Interviewer: The target is the polymerase beta nucleotidyltransferase domain-containing protein from Hanamia caeni: MKLVAIKMLPSTDHIISIIKKEQPYLESRYFIKHLDLYGSFAKQQQHSKSDVDLLYTTFPNGTMTLARLKSFENYLSQLLSIEKIELVNKQSVNPVIAKNLENYAISIF

The starting design is an 81-residue minibinder: DLVEEFAEFVAYYYRRFQRRGRIYLDEFVRNSEARAIARRVRANLGRLEGFFEEVAERVRKLSGEDVPPEVIRELFELAVQ

A model of the two together, with the target as the first chain:
Amino acid sequence: MKLVAIKMLPSTDHIISIIKKEQPYLESRYFIKHLDLYGSFAKQQQHSKSDVDLLYTTFPNGTMTLARLKSFENYLSQLLSIEKIELVNKQSVNPVIAKNLENYAISIF
Amino acid sequence: DLVEEFAEFVAYYYRRFQRRGRIYLDEFVRNSEARAIARRVRANLGRLEGFFEEVAERVRKLSGEDVPPEVIRELFELAVQ
Repeated sequence: MKLVAIKMLPSTDHIISIIKKEQPYLESRYFIKHLDLYGSFAKQQQHSKSDVDLLYTTFPNGTMTLARLKSFENYLSQLLSIEKIELVNKQSVNPVIAKNLENYAISIF
Repeated sequence: DLVEEFAEFVAYYYRRFQRRGRIYLDEFVRNSEARAIARRVRANLGRLEGFFEEVAERVRKLSGEDVPPEVIRELFELAVQ
């Protein structure tokens, strides 16, 4: 059970639940206002090496610096035990691309 | 240090751009911090001899990526628009 169980892929619902419980911390520490899940986890097509792909917005007073972005990425990687976390600022993405991502994105909070 | 500041952005986004393409390029060029750094570089470029070559060397130390100085100049030009 030990080593093989460590390689089990968390479900999309499990990812969402873990992150949702962290909402107060993410809001206070990283100034995250909204957080959506997209990519393979949102499509239920994830595999053992899939990235967790997230779209975020920040509160107006919480402009995302590079240092904070790296810290946020690392925090989520440790929290979820997933090596690759991809974070995209929803307001920085081309509107056409953003709308395409939103077609299947799942709101976490 | 403008070399270090700009190199950190290039090191972070370039590898991600190569994997995920346009989505990270769009994020880089619209990033207010990166744009602010790029504008400060533009304002001082006449005094920053070999800036893009220095950034390239720093990126190599930060991420292991060999990003040519001409690619770094292109990213700078996009960010400063």

Where do they meet?

Designer: All structures and binding effects here are computed predictions, not measurements. On the binder's first helix, F9 and Y12 cover a patch around target L66, while R16, R19 and R20 pair with acidic target residues. The second helix lies against target E86, V88 and S92, and the third reaches target T65 and L66. The best design so far serves as the reference.

Interviewer: How does E33D compare with the reference?

Designer: It probably underperforms by a wide margin. Binder E33 rests against target T65 and hydrogen-bonds to the backbone of L66. Aspartate keeps the charge but is one carbon shorter, so it may not reach. The variant has no reliable pose in which to check that.

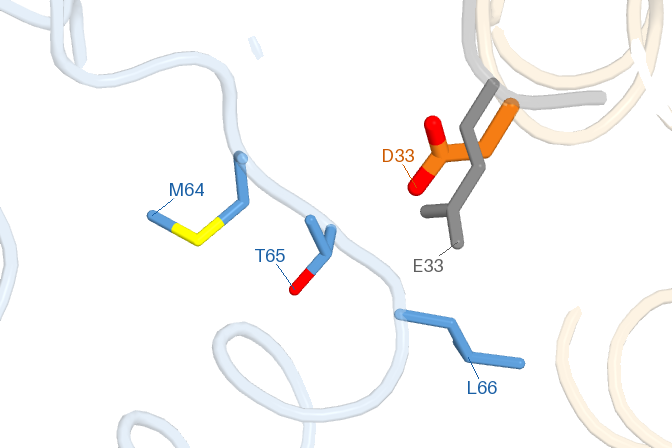
E33D beside target M64, T65 and L66, with the old side chain gray, the new one orange and target residues blue. In every panel, a dashed line is a polar contact in that particular model; the text goes by what most predictions agree on, which may be fewer bonds.

Interviewer: Does binding survive Y12M+E27T+R30Q intact?

Designer: No, it is predicted to weaken sharply. Binder Y12 lies against target L66, L69 and K70, while binder E27 and R30 meet target S92. Losing the ring and shortening the other two side chains could loosen both helices, but the variant's placement is uncertain and no swap can be singled out.

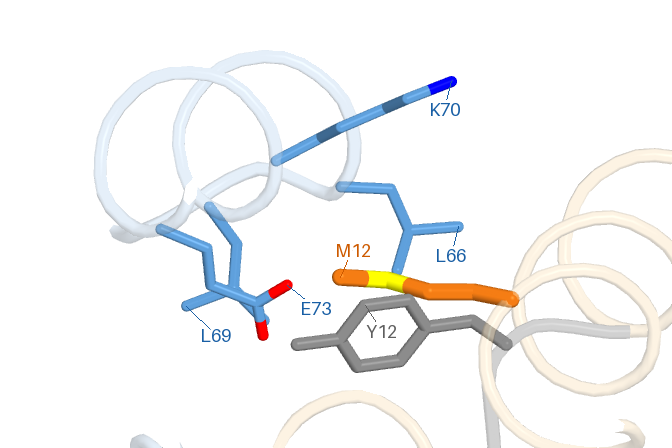
Y12M with target L66, L69, K70 and E73.

Interviewer: Any binding penalty from R20N+R30S?

Designer: Yes, a predicted penalty. Binder R20 forms salt bridges with target D51 and D53, whereas the short, neutral asparagine finds no lasting partner. Binder S30 still hydrogen-bonds to target S92. New bridges, from binder E8 to target K70 and binder R19 to target D51, apparently don't compensate for the two swaps.

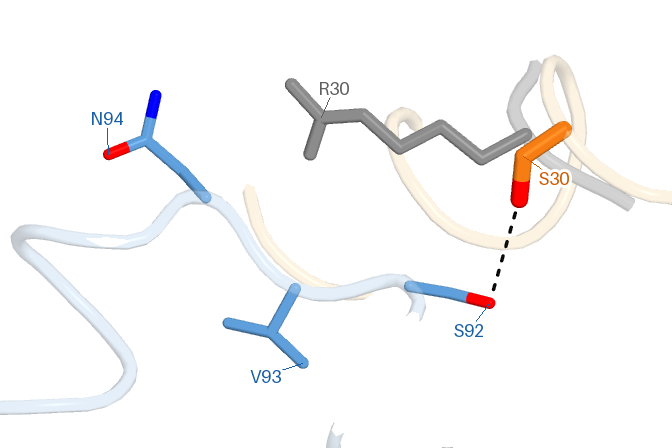
R30S with target S92, V93 and N94.

Interviewer: Does Y12R+Y24W+E27D make the binder less effective?

Designer: Yes, far less effective in the prediction, with no dependable pose. Arginine brings charge to where binder Y12 meets target leucines. Tryptophan is bulkier than binder Y24 and lacks the hydroxyl suited to bonding with target E86, and aspartate shortens position 27. Any of these could contribute.

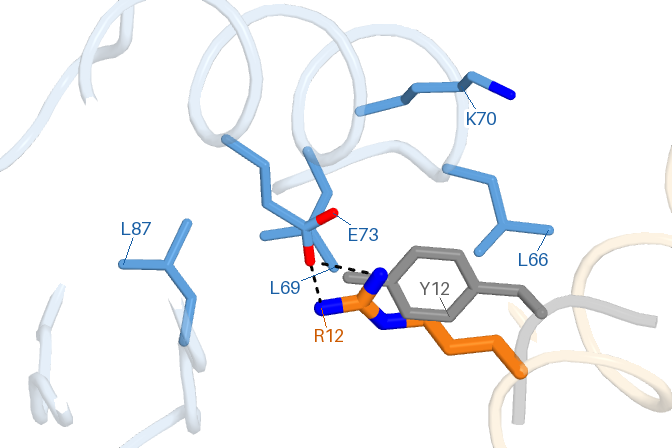
Y12R with target L66, L69, K70, E73 and L87.

Interviewer: Does E27K reduce affinity?

Designer: Yes, predicted affinity falls steeply. Binder E27 sits against target V88 and S92, and the lysine variant can't be placed with confidence. A longer, positive side chain may fit poorly here, though the old contacts don't say why.

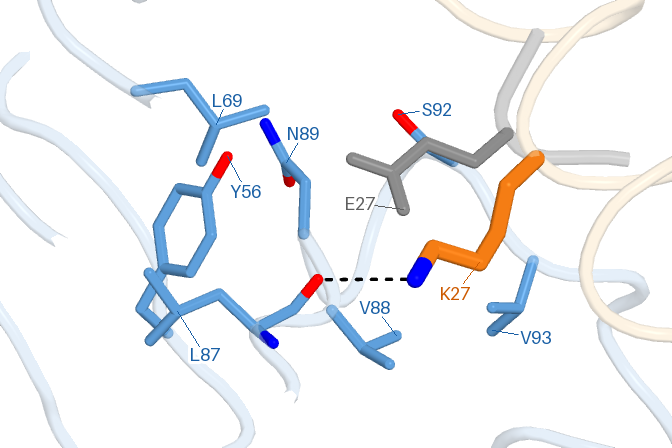
E27K with target Y56, V88, N89 and S92.

Interviewer: Is R16Y an improvement?

Designer: No, a large predicted regression. Binder R16 makes a salt bridge with target E73, which neutral tyrosine cannot do. That loss is a plausible cause, although the variant settles into no clear arrangement.

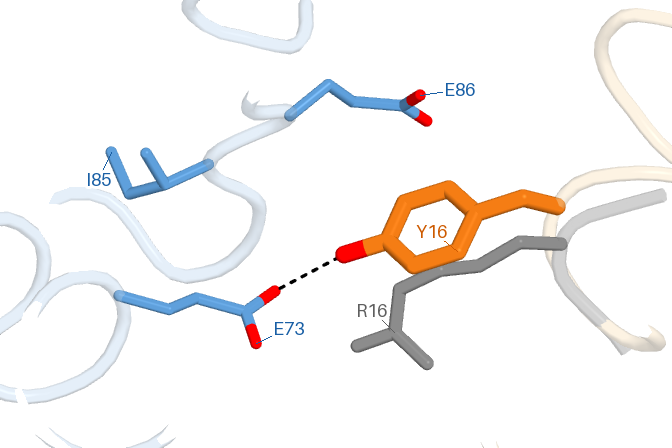
R16Y with target E73, I85 and E86.

Interviewer: How does D26V+E27Q+E33D measure up?

Designer: It probably underperforms the reference, and its pose is unresolved. Binder D26 only grazes target S92, N94 and I97, and the first two swaps remove neighbouring negative charges. E33D is a suspect, given its result alone, but the contacts don't explain why this combination suffers less.

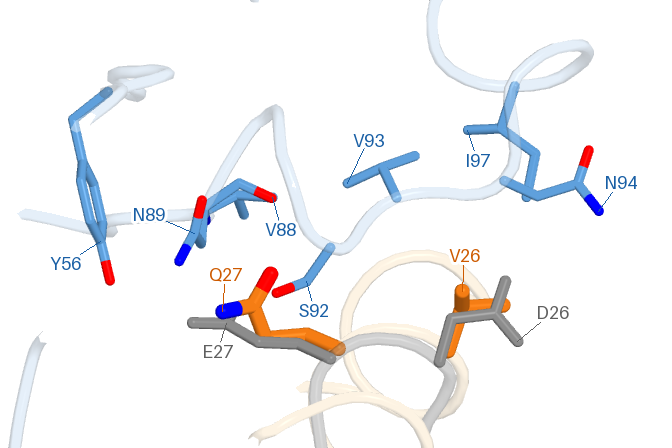
E27Q and D26V with target V88, N89, S92, N94 and I97.

Interviewer: Does binding survive F17M+S32P intact?

Designer: Yes, and it is predicted to improve, making this the new reference. Binder position 17 has no lasting target contact with either residue, and position 32 just brushes target T63 before and after. Elsewhere, binder E27 gains a hydrogen bond to target Y56. Proline may steady the start of the third helix, or methionine may adjust internal packing; their effects can't be separated.

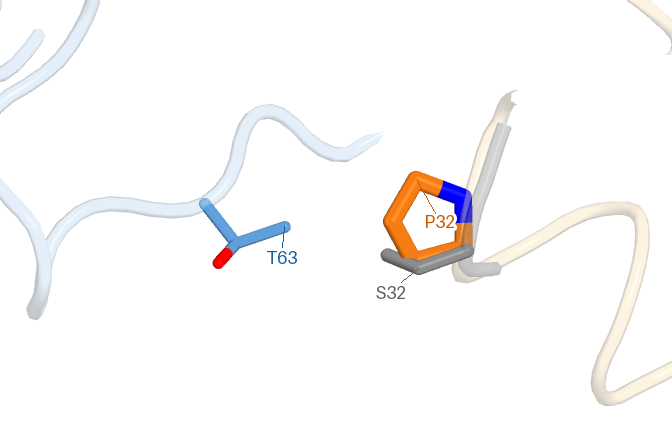
S32P with target T63.

Interviewer: Any penalty from E8I+R16N+E27I?

Designer: Yes, a heavy predicted one, with no trustworthy pose. Binder E8 only skims target L66, but R16 pairs with target E73, and E27 now hydrogen-bonds to target Y56 and the N89 backbone. Asparagine lacks the charge and isoleucine the polar group for those roles, which may explain the drop.

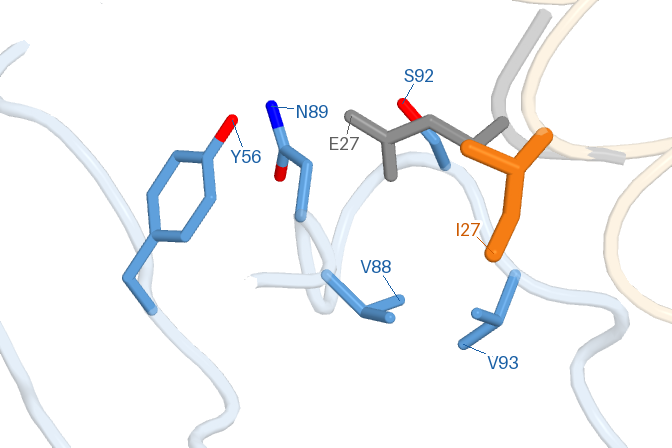
E27I laid onto the earlier design's pose, with target Y56, V88, N89 and S92.

Interviewer: Does E27Q alone render the binder less effective?

Designer: No, it is computed to be more effective, and it carries forward. Glutamine gives up the bond to target Y56 but stays against V88 and N89 and hydrogen-bonds to the backbones of both N89 and S92. An amide can donate as well as accept, which may suit this stretch. The gain comes despite binder Y24 leaving target V88 and binder R30 losing its bond to the target S92 backbone.

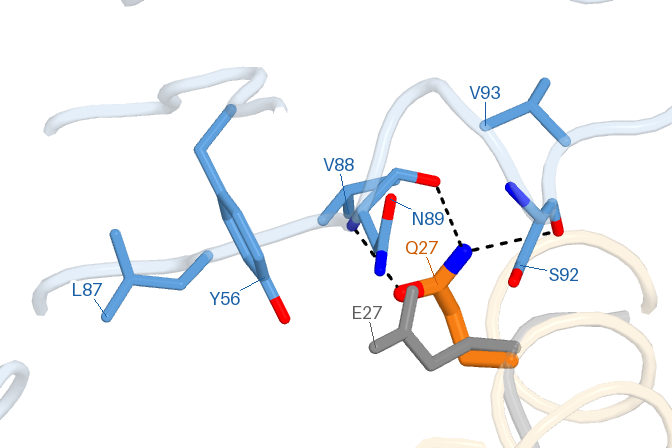
E27Q with target Y56, V88, N89 and S92.

Interviewer: Does E5R+Q27A+N44E reduce affinity?

Designer: No, predicted affinity increases, and this becomes the reference. Alanine drops the glutamine's hydrogen bonds and hardly reaches the target. However, binder R22, I23 and Y24 gain packing against target I97, V93 and V88, respectively, so a small residue may let the second helix seat better. Binder positions 5 and 44 make no steady contact either way, but could contribute indirectly.

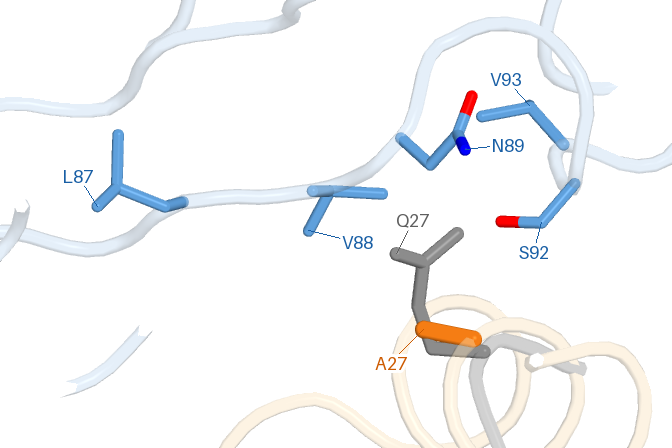
Q27A with target V88, N89, S92 and V93.

Interviewer: Does R22P+I23L+E65L represent an improvement?

Designer: No, a predicted regression. Proline keeps little of binder R22's contact with target I97. Leucine at 23 retains target V88 and V93 but trades I97 for Y38, while binder loop position 65 stays off the interface. Poorer coverage of target I97 is a reasonable guess.

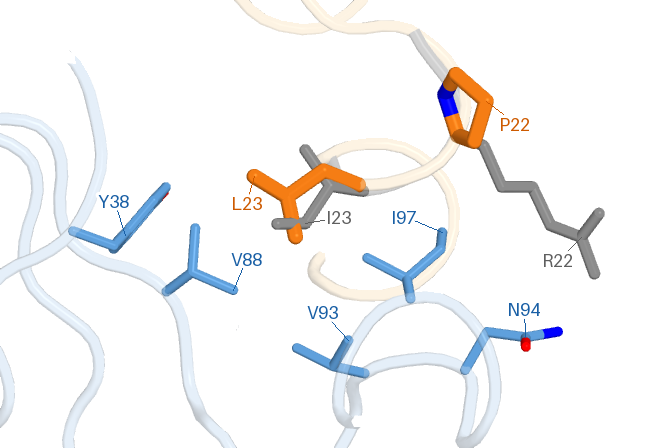
I23L and R22P with target Y38, V88, V93 and I97.

Interviewer: How does D26S fare against the reference?

Designer: It probably falls far short. Serine hydrogen-bonds to the backbones of target S92 and N94, residues the aspartate only grazes, and new salt bridges appear elsewhere. But binder R22 loses target I97, binder I23 loses target V93, and binder N31 loses its bond to the target M64 backbone. The binder seems to shift, gaining polar contacts that don't repay those losses.

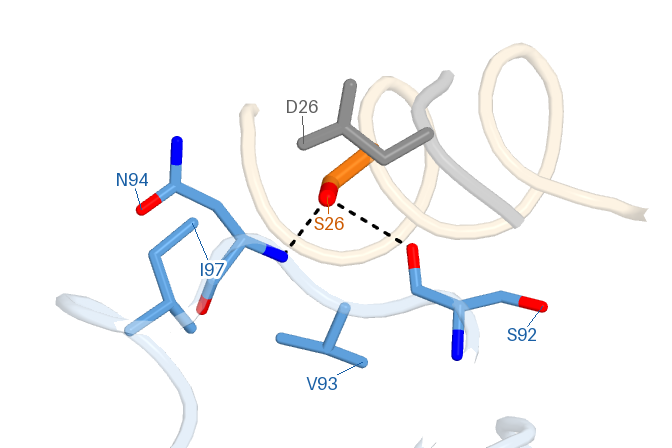
D26S with target S92, V93, N94 and I97.

Interviewer: Does binding come through D26I intact?

Designer: No, it is expected to weaken. Isoleucine makes fuller contact with target S92, but binder R30 loses both its packing and its hydrogen bond there, and binder R22 again leaves target I97. Aspartate may help by keeping its neighbours in place, despite touching so little itself.

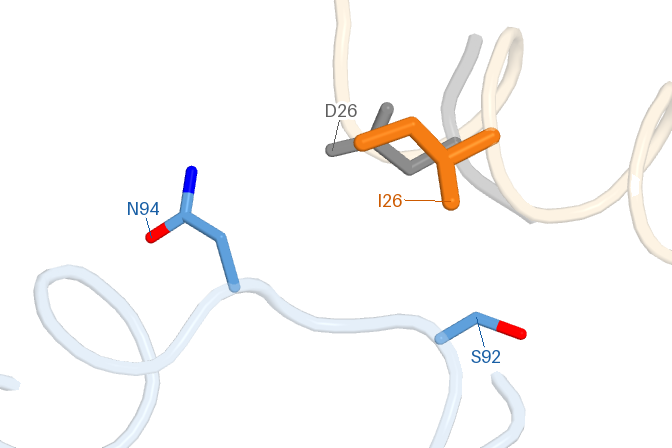
D26I with target S92 and N94.

Interviewer: Any binding penalty from R19K+Y24F+E33K?

Designer: Yes, a large one is predicted. Lysine at 19 pairs with target D51 instead of E86. Phenylalanine keeps the ring packing but loses the hydrogen bond to target E86. Lysine at 33 still touches target T65 but lacks the bond to the L66 backbone, and neighbouring binder N31 and P32 lose contacts too. Preserved packing apparently isn't enough, though the blame can't be divided.

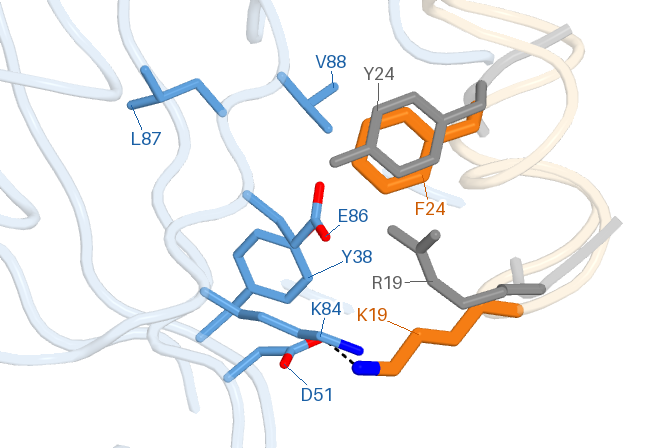
Y24F and R19K with target D51, K84, E86 and V88.

Interviewer: Does R20Q+P32L make the binder less effective?

Designer: Yes, much less effective as modelled. Neutral glutamine loses the salt bridges to target D51 and D53, and leucine scarcely meets target T63, against which the reference's proline rests. Binder I23 also loses target V93, and binder N31 its bond to target M64. Both variants lacking R20 do worse, suggesting that its charge matters, though neither isolates it.

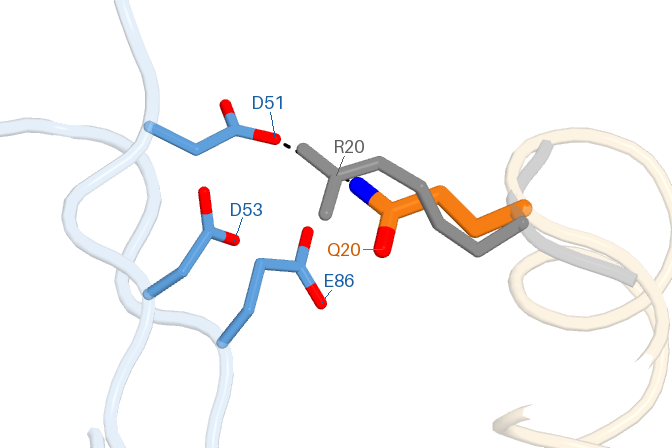
R20Q with target D51, D53 and E86.

Interviewer: Which design comes out best overall?

Designer: The one carrying E5R+F17M+E27A+S32P+N44E relative to the start. It is predicted to bind far better than the starting design, with a confidently modelled interface: DLVERFAEFVAYYYRRMQRRGRIYLDAFVRNPEARAIARRVRAELGRLEGFFEEVAERVRKLSGEDVPPEVIRELFELAVQ

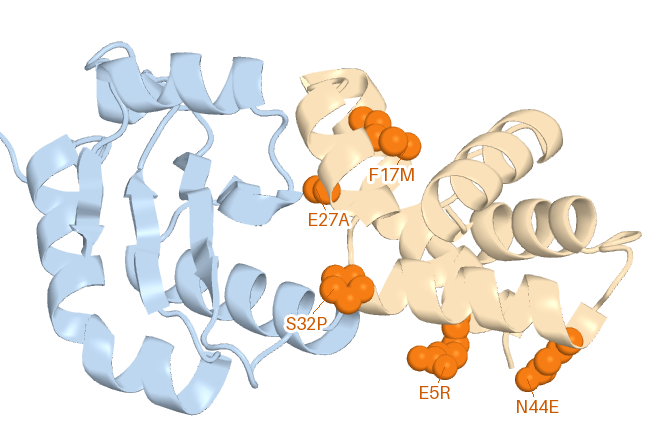
The final complex, with the target pale blue, the binder pale orange and side chains that differ from the start as orange spheres.

Interviewer: What does this target want from a binder?

Designer: The predictions favor aromatic residues at binder positions 9 and 12 over the target's L66 patch, and arginines at 16, 19 and 20 facing target E73, E86 and the D51 and D53 pair. On the second helix, they favor R22 and I23 covering target I97, Y24 offering both ring and hydroxyl to target E86, and R30 against target S92. Binder position 27 does well with glutamine, and the best design has alanine there. Further along, binder N31, P32 and a full-length E33 hold the target from T63 to L66.

They argue against shortening binder E33, replacing D26, putting lysine at 27 or removing the charges at 16 and 20. They also discourage gaining a local contact at the expense of the packing around it.